A binder for this site on a transglycosylase SLT domain-containing protein faces a mixed surface. Tyrosine rings and a methionine lie among charged side chains and exposed backbone, so covering the nonpolar parts risks cutting polar groups off from water without giving them a new partner.

The target sequence was: MLTRRFFLLSLSALAACGGSPHPMAKPDYNPPLHPGETTELRVLINRYSDHYGVPRTLTHRVIQRESRYRANARNGPYYGLMQILPQTARGMGFKGKPKDLLDAETNLKYAVKYLRGAWLLADGSEDRAVMWYAKGYYYEAKRRGMLKETGLR

The starting design, a 78-residue minibinder, was: MVELTPEERRKLRRFARRAARRLRRVPEEERGEVYEELFEEGLELIAREFSDDDKEQIELYFRLKDEFFKAWEEVAEE

The predicted pose of the binder on its target:
Amino acid sequence: MLTRRFFLLSLSALAACGGSPHPMAKPDYNPPLHPGETTELRVLINRYSDHYGVPRTLTHRVIQRESRYRANARNGPYYGLMQILPQTARGMGFKGKPKDLLDAETNLKYAVKYLRGAWLLADGSEDRAVMWYAKGYYYEAKRRGMLKETGLR
Amino acid sequence: MVELTPEERRKLRRFARRAARRLRRVPEEERGEVYEELFEEGLELIAREFSDDDKEQIELYFRLKDEFFKAWEEVAEE
């Protein structure tokens, strides 16, 4: 499995906890449910967003773009709610079969972890984070010296 | 929003179809690596022949990705 990313040099433990220019988790995020979203799915999305320190809005943007909240979506080699490659999920610690990534919670557990890496490289831009997530960010993480904190080393 | 000429749209679609055909021949466990290599080439094509603007490249990347998914299903029927 190979994932290519580049990285910003200014990473620290404080950046992981509070270096973001935006609140990474907003406990009061509560718009009306998006088309295709259930109450149960909302709880999971926000929980994993908060767990990994990713803005809830960003995770929802990715989900809307990737699957429109369909946990069983398949497009090419991509699986599930956040359309993750099995190899990318394995790099985030996934040990199951590719079809297990069609389970919403399993998908979120590994795909939001990957999204955190994209967010760390995005310089506060959700647009860039969405692109880094979709494109792959190994070379960007490497260029910025952020392979460890994005979980790619 | 980037407007593409008919020829530019055909160029992206042609790339996407070639990528989908190549990836279909790759064992599933190797597809992630090959996909990233193909789309590094795709981003290079976008930068070289379409736009050197960061926001436009991001938009065009997603258009290319959409064309890839369409082609992925089409070439499976071949």
């Amino acid at each position: 499995m190979l994932t290519r990313r580049f990285f910003l040099l200014s990473l620290s433990a404080l950046a992981a906890c509070g270096g973001s220019p935006h609140p990474m988790a907003k406990p009061d995020y509560n718009p009306p449910l998006h088309p295709g979203e259930t109450t149960e799915l909302r709880v999971l999305i926000n929980r994993y967003s908060d767990h990994y320190g990713v803005p809830r809005t960003l995770t929802h943007r990715v989900i809307q773009r990737e699957s429109r909240y369909r946990a069983n979506a398949r497009n090419g080699p991509y699986y599930g709610l956040m359309q993750i490659l099995p190899q990318t999920a394995r790099g985030m610690g996934f040990k199951g079969k590719p079809k297990d990534l069609l389970d919403a919670e399993t998908n979120l557990k590994y795909a939001v972890k990957y999204l955190r890496g994209a967010w760390l490289l995005a310089d506060g831009s959700e647009d860039r984070a969405v692109m880094w997530y979709a494109k792959g960010y190994y070379y960007e993480a490497k260029r910025r010296g952020m392979l460890k904190e994005t979980g790619l080393r | 929003m980037v407007e593409l000429t008919p020829e530019e749209r055909r160029k992206l679609r042609r790339f996407a179809r070639r990528a989908a055909r190549r990836l279909r021949r790759v064992p599933e466990e190797e597809r992630g690596e090959v996909y990233e290599e193909l789309f590094e080439e795709g981003l290079e094509l976008i930068a070289r022949e379409f736009s050197d603007d960061d926001k436009e490249q991001i938009e065009l990347y997603f258009r290319l990705k959409d064309e890839f998914f369409k082609a992925w299903e089409e070439v499976a029927e071949e």

Every structure and outcome here came from prediction, and nothing was measured in an experiment. The starting binder met the target through its second and third helices. Each trial was compared with the parent sequence, meaning the best design up to that point. Target residues are labelled as such, and all others belong to the binder.

## Trial 1: K65R

K65R, in helix 3, was predicted to be very helpful. The lysine had formed a salt bridge with target E66 and rested against target Y78. Arginine kept the bridge, while both it and Y35 lost contact with target Y78. Its broad guanidinium group may have paired better with the carboxylate, although the contacts alone did not explain so large a gain. This variant became the parent sequence.

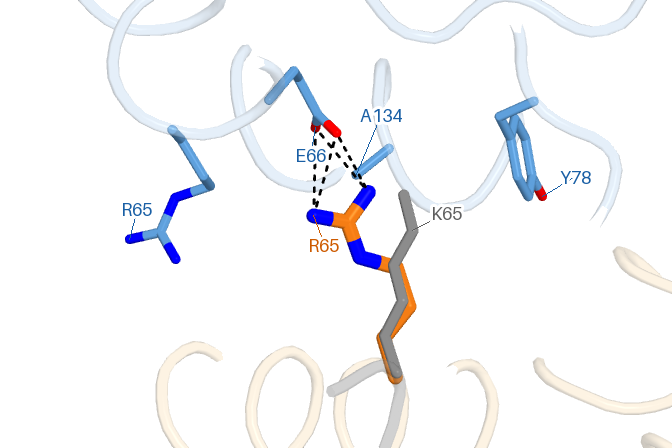
K65R is shown with the old side chain in gray, the new one in orange, and target R65, E66, Y78 and A134 in blue. Only one of the repeated predictions is pictured each time, with dashes for its possible hydrogen bonds; the text goes by what most predictions agree on, which may be fewer bonds.

## Trial 2: F69I

The prediction for F69I, a turn further along helix 3, was strongly harmful. Isoleucine touched the same loop residues as phenylalanine, target N75 and Y78, and Y35 even gained contacts with target Y78 and L85. A branched side chain may have fitted the loop less well than a flat ring in this background, but no lost contact accounted for the drop. The parent sequence stayed as it was.

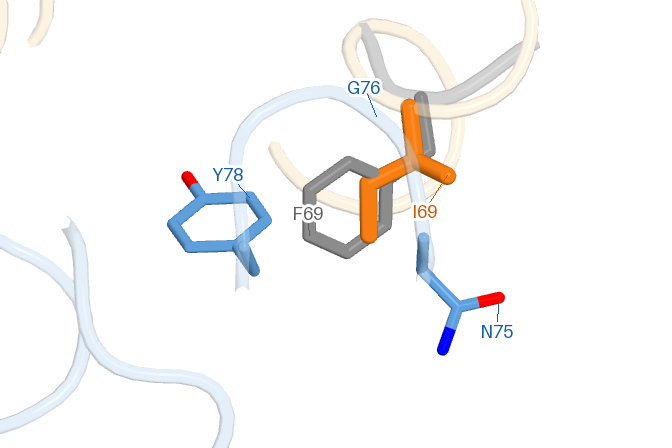
F69I is shown beside target N75, G76 and Y78.

## Trial 3: Y35L

In helix 2, Y35L was predicted to do considerable harm and was not kept. Tyrosine had lain against target K135, whereas leucine settled against target Y78 and L85. E40 also lost its contact with target Y139. The new nonpolar contacts apparently could not make up for the reach of the aromatic side chain.

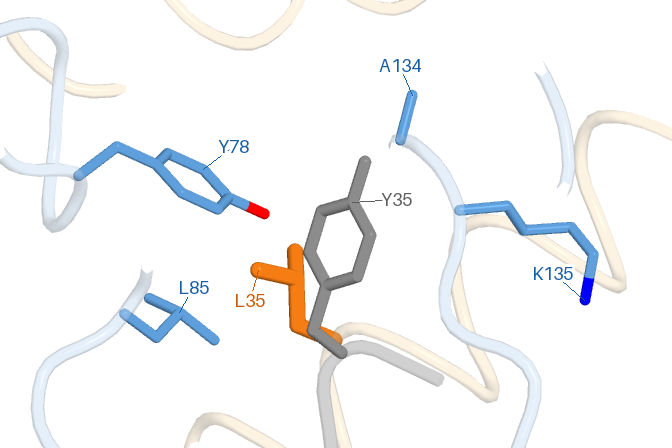
Y35L appears among target Y78, L85, A134 and K135.

## Trial 4: E37R

E37R reversed a charge on helix 2 and was predicted to be harmless, with no gain to carry forward. Glutamate had both hydrogen-bonded to target Y139 and leaned on it. Arginine kept only a hydrogen bond, while L43 picked up contact with target M131. The sign of the charge seemed to matter little here.

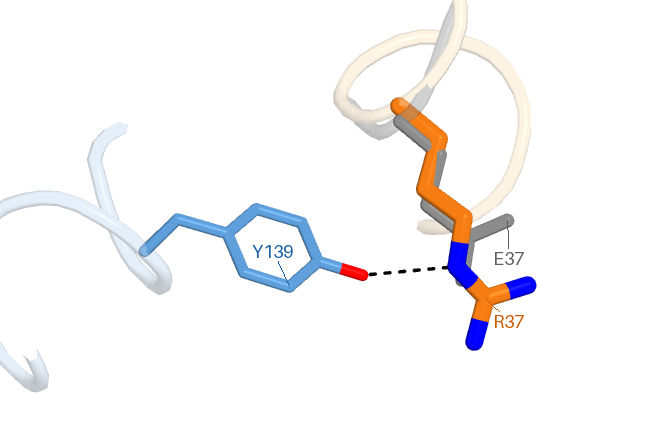
E37R is drawn next to target Y139.

## Trial 5: E37D and F69I

Together, E37D and F69I were predicted to be very harmful. The shorter aspartate lost hold of target Y139, and I69 only grazed target N75 and G76. The binder shifted on the target, gaining a hydrogen bond from Y35 to target Y78 but losing the one from Y61 to the backbone of target K135. F62 also left target M131. Since F69I had been costly alone, the share due to E37D was unclear. The pair was set aside.

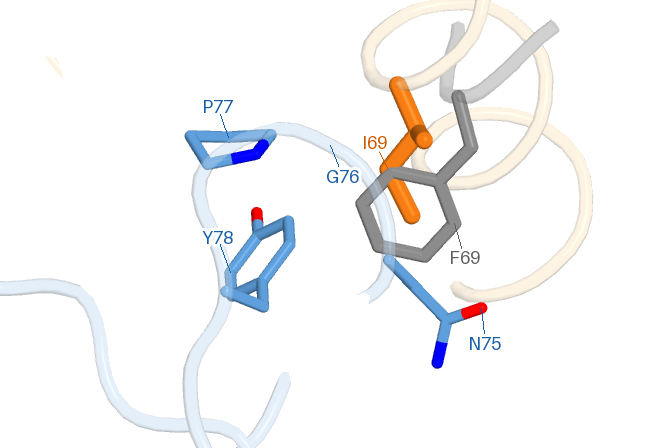
F69I is shown with target N75, G76, P77 and Y78.

## Trial 6: F69N

F69N came out as strongly harmful in the prediction and was dropped. Asparagine stayed against target N75 but lost target Y78, suggesting that a small polar amide was a poor partner for that ring. Elsewhere, E40 parted from target Y139 and Y61 from target M131. A new salt bridge from K55 to target D127 and renewed contact between Y35 and target Y78 did not compensate.

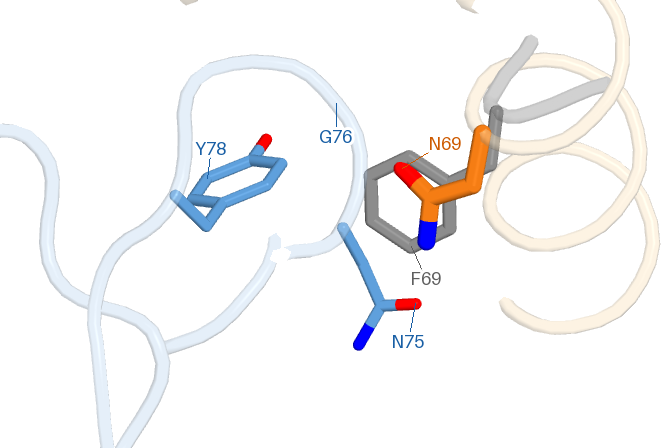
F69N appears beside target N75, G76 and Y78.

## Trial 7: Y61W

Enlarging a helix 3 ring with Y61W was predicted to be harmful, so tyrosine stayed. Tryptophan still covered target M131, A134 and K135, without tyrosine's hydrogen bonds to the target backbone. Around it, Y35 moved from target K135 to target Y78, E40 lost target Y139, and F69 reached target G76. These rearrangements suggested that the larger ring was hard to accommodate.

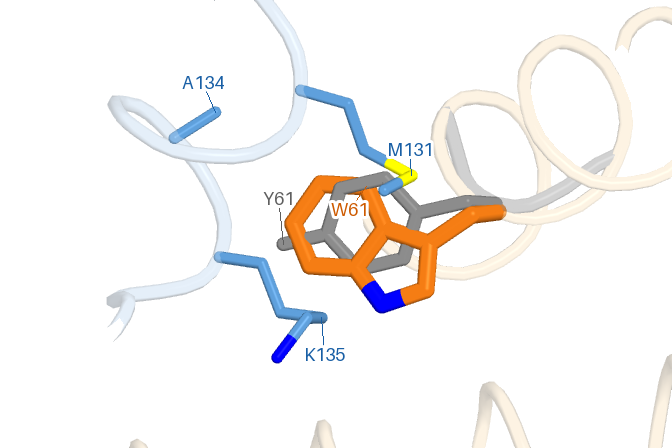
Y61W is shown against target M131, A134 and K135.

## Trial 8: E36Y

A large harmful effect was predicted for E36Y in helix 2. Glutamate had fitted against target G136, Y138 and Y139 while hydrogen-bonding to the backbone of target Y137 and Y138. With tyrosine, the binder could not be placed reliably, so there were no new contacts to interpret. A bulky, rigid ring plausibly lacked room so near the target backbone. The parent sequence kept E36.

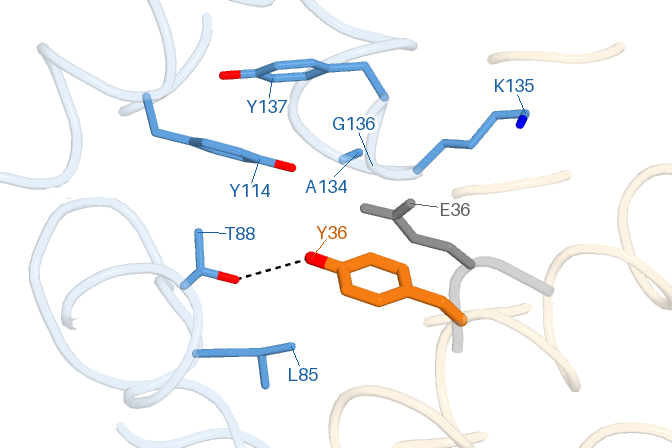
E36Y is drawn with target L85, T88, Y114 and A134 through Y137.

## Trial 9: D54E and F69I

The combination of D54E and F69I, both in helix 3, was predicted to be very helpful. E54 preserved the salt bridge to target R128 and, being a methylene longer, also lay against that residue. I69 retained target N75 and Y78. In helix 2, E28 gained close contact with target Y79, P86 and P98, while E36 stopped resting on target Y138 and Y139.

This variant differed from that of trial 2 only by D54E, so the longer acid made the difference when I69 was present, perhaps by letting the binder seat differently. Whether isoleucine was better than phenylalanine alongside E54 was not tested. Both mutations entered the parent sequence.

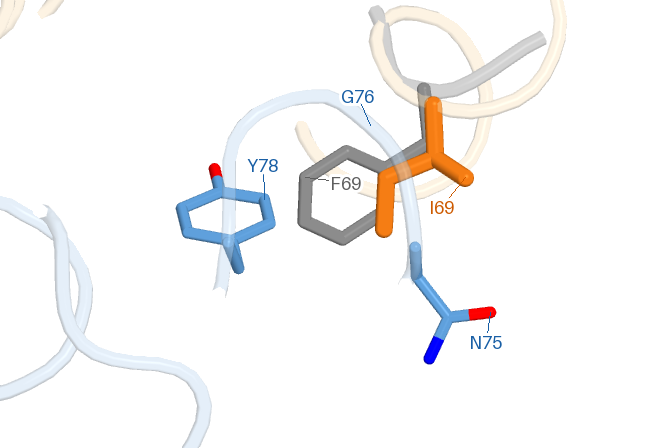
F69I is pictured with target N75, G76 and Y78.

## Trial 10: Y61F

Removing a hydroxyl through Y61F was predicted to be helpful, and the mutation was carried forward. Phenylalanine kept the contacts with target M131, A134 and K135 but gave up the hydrogen bonds to the backbone of target A134 and K135. A buried hydroxyl must shed its water, and these bonds may not have repaid that cost. Taken with Y61W, this suggested that the fit of the ring mattered more than its hydrogen bonding.

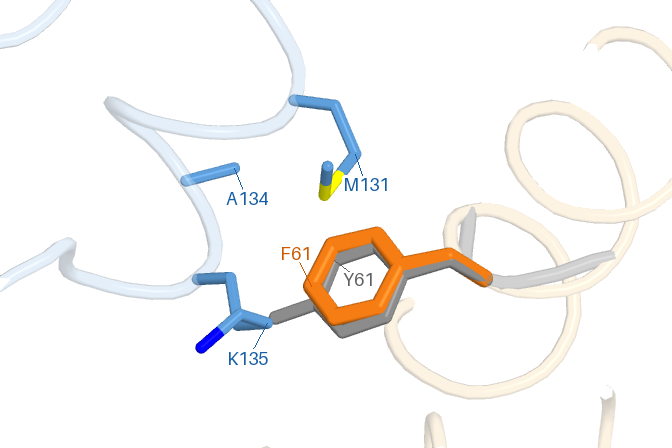
Y61F is shown with target M131, A134 and K135, with the old binder superimposed on the new placement.

## Trial 11: E36R and I58Y

E36R and I58Y were predicted to be harmful as a pair, and neither was kept. R36 touched target G136 and Y138 but lacked glutamate's hydrogen bonds to target Y114 and the target backbone. In helix 3, Y58 kept target D127 and M131, traded target R128 for target V130, and hydrogen-bonded to target R61 and R65. E54 and E40 drew back from target R128 and Y139 respectively, and E28 exchanged its hydrogen bond to target Y79 for polar contacts with target Q87 and R90. Either larger side chain could have been responsible.

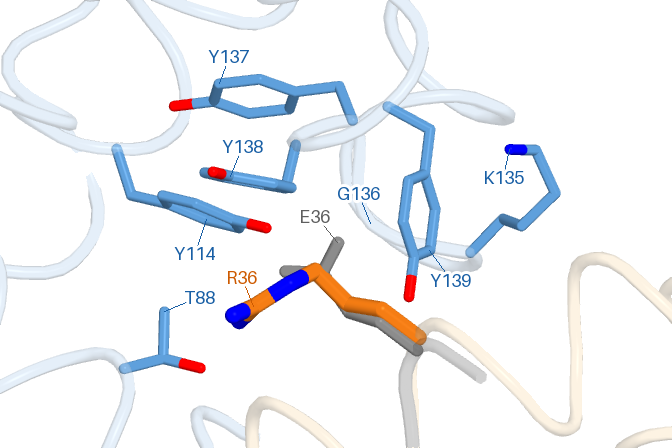
E36R appears with target T88, Y114 and K135 through Y139.

## Trial 12: D52N

D52N was predicted to be harmless but brought no benefit, leaving the parent sequence unchanged. In the loop between helices 2 and 3, neither aspartate nor asparagine made lasting contact with the target, which probably explained why the charge was dispensable.

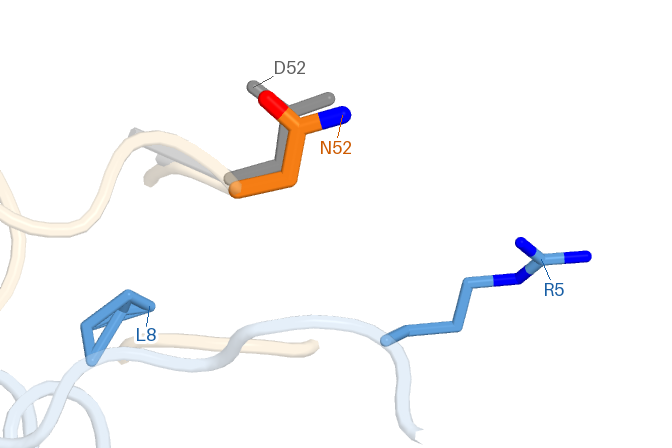
D52N is drawn with target R5 and L8.

## Trial 13: Q57I

The predicted effect of Q57I in helix 3 was neutral, and glutamine was retained. Neither side chain engaged the target consistently, so the added nonpolar surface presumably had nothing there to cover.

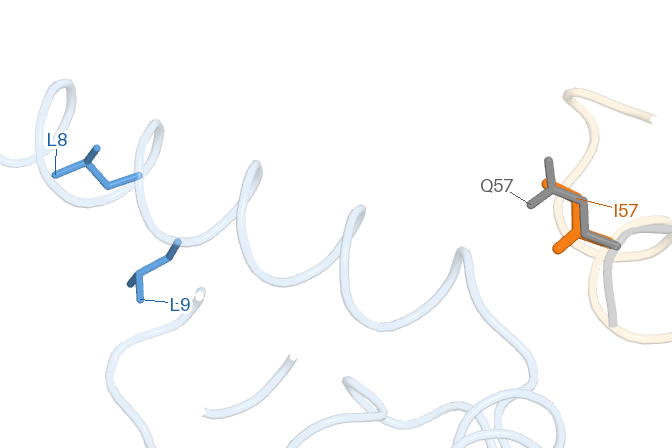
Q57I is shown with target L8 and L9.

## Trial 14: E29D and E37G

Shortening two helix 2 side chains with E29D and E37G was predicted to be harmless overall. E29 had only brushed target Q87 and R90, whereas D29 formed a salt bridge with target R90. G37 gave up most of the contact with target Y139. A gain and a loss may have cancelled, or both may have been minor. The pair was not adopted.

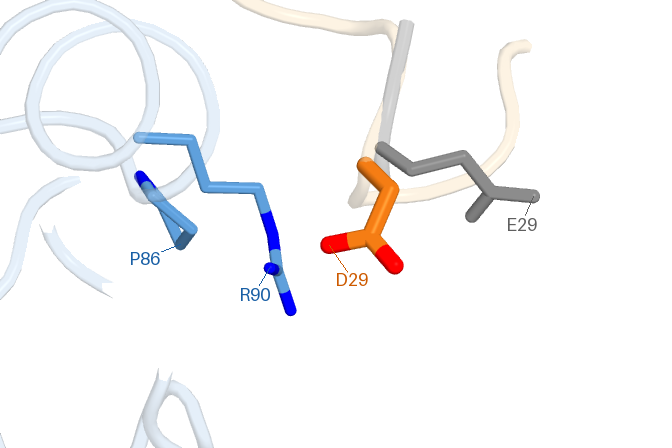
E29D appears beside target P86 and R90.

## Trial 15: E36V

For E36V, the prediction was neutral, and the parent sequence stood. Valine sat against target G136 and Y139 without glutamate's hydrogen bonds to target Y114 and the backbone of target Y137 and Y138. Those bonds therefore appeared replaceable by a compact nonpolar contact, which made excess bulk the likelier problem with tyrosine, and possibly with arginine.

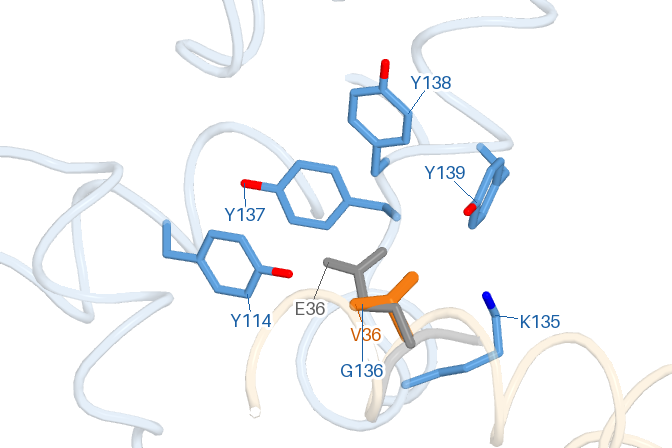
E36V is shown among target Y114 and K135 through Y139.

## Trial 16: F39E

F39E, in helix 2, was predicted to be severely harmful and was discarded. Phenylalanine had hardly reached target K135, and glutamate made fuller contact with it but formed no salt bridge. Meanwhile Y35 lost target K135, and the backbones of R31 and E33 lost their hydrogen bonds to target Q87. The ring may have supported the binder's own structure, holding other residues in position.

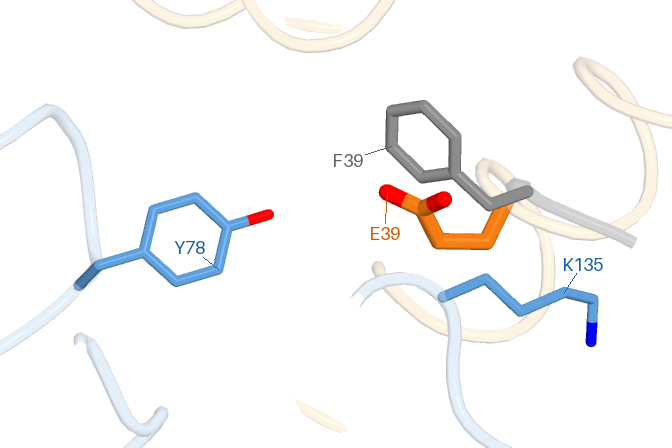
F39E is drawn with target Y78 and K135.

## Trial 17: A47Q

A47Q was predicted to be harmless, with no advantage, and was not carried forward. Neither alanine nor the longer glutamine held a stable contact with the target, suggesting that this part of helix 2 lay outside the interface.

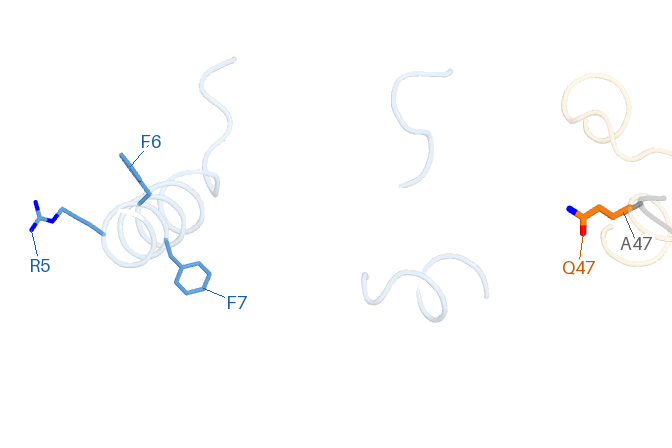
A47Q appears with target R5, F6 and F7.

## What the predictions favored

The best design came from trial 10 and carried D54E, Y61F, K65R and F69I. It was predicted to be far better than the start, with a confidently modelled interface.

Its sequence was: MVELTPEERRKLRRFARRAARRLRRVPEEERGEVYEELFEEGLELIAREFSDDEKEQIELFFRLRDEFIKAWEEVAEE

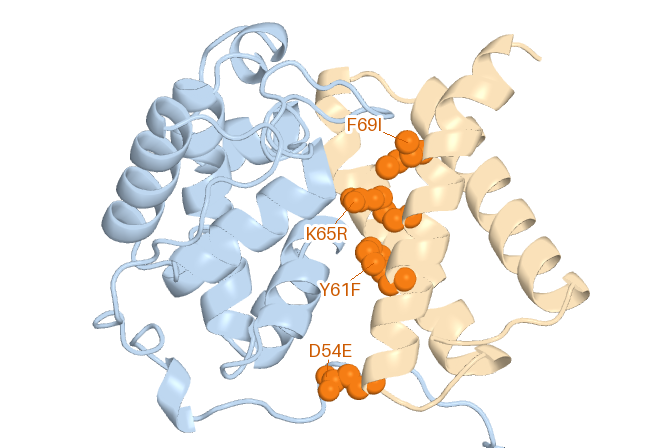
The whole final complex is shown with the target in pale blue, the binder in pale orange, and the side chains that differ from the start as orange spheres.

Along helix 3, the predictions favored a nonpolar centre flanked by salt bridges: glutamate at position 54 for target R128, and arginine at 65 for target E66. Between them, I58, F61 and F62 covered the patch around target M131 and A134, with phenylalanine the best ring tried at 61. Further along, F68, I69 and W72 met the target loop from G76 to Y78. Position 69 suited a hydrophobic side chain, though isoleucine did well only alongside E54.

Along helix 2, they favored tyrosine at 35, phenylalanine at 39, and glutamate or a compact valine at 36. E28 hydrogen-bonded to target Y79, E40 and L43 engaged target K135, and the backbone of residues 31 to 33 met target Q87, although no mutation tested these directly. The changes at 47, 52 and 57 mattered little, as did E37R and the pairing of E29D with E37G.

The predictions argued against tryptophan at 61, a bulky ring at 36, leucine at 35, asparagine at 69, an acid at 39, and E36R combined with I58Y. At this site they generally favored side chains of fitting size and reach, and an added hydrogen bond or salt bridge did not by itself make a better design.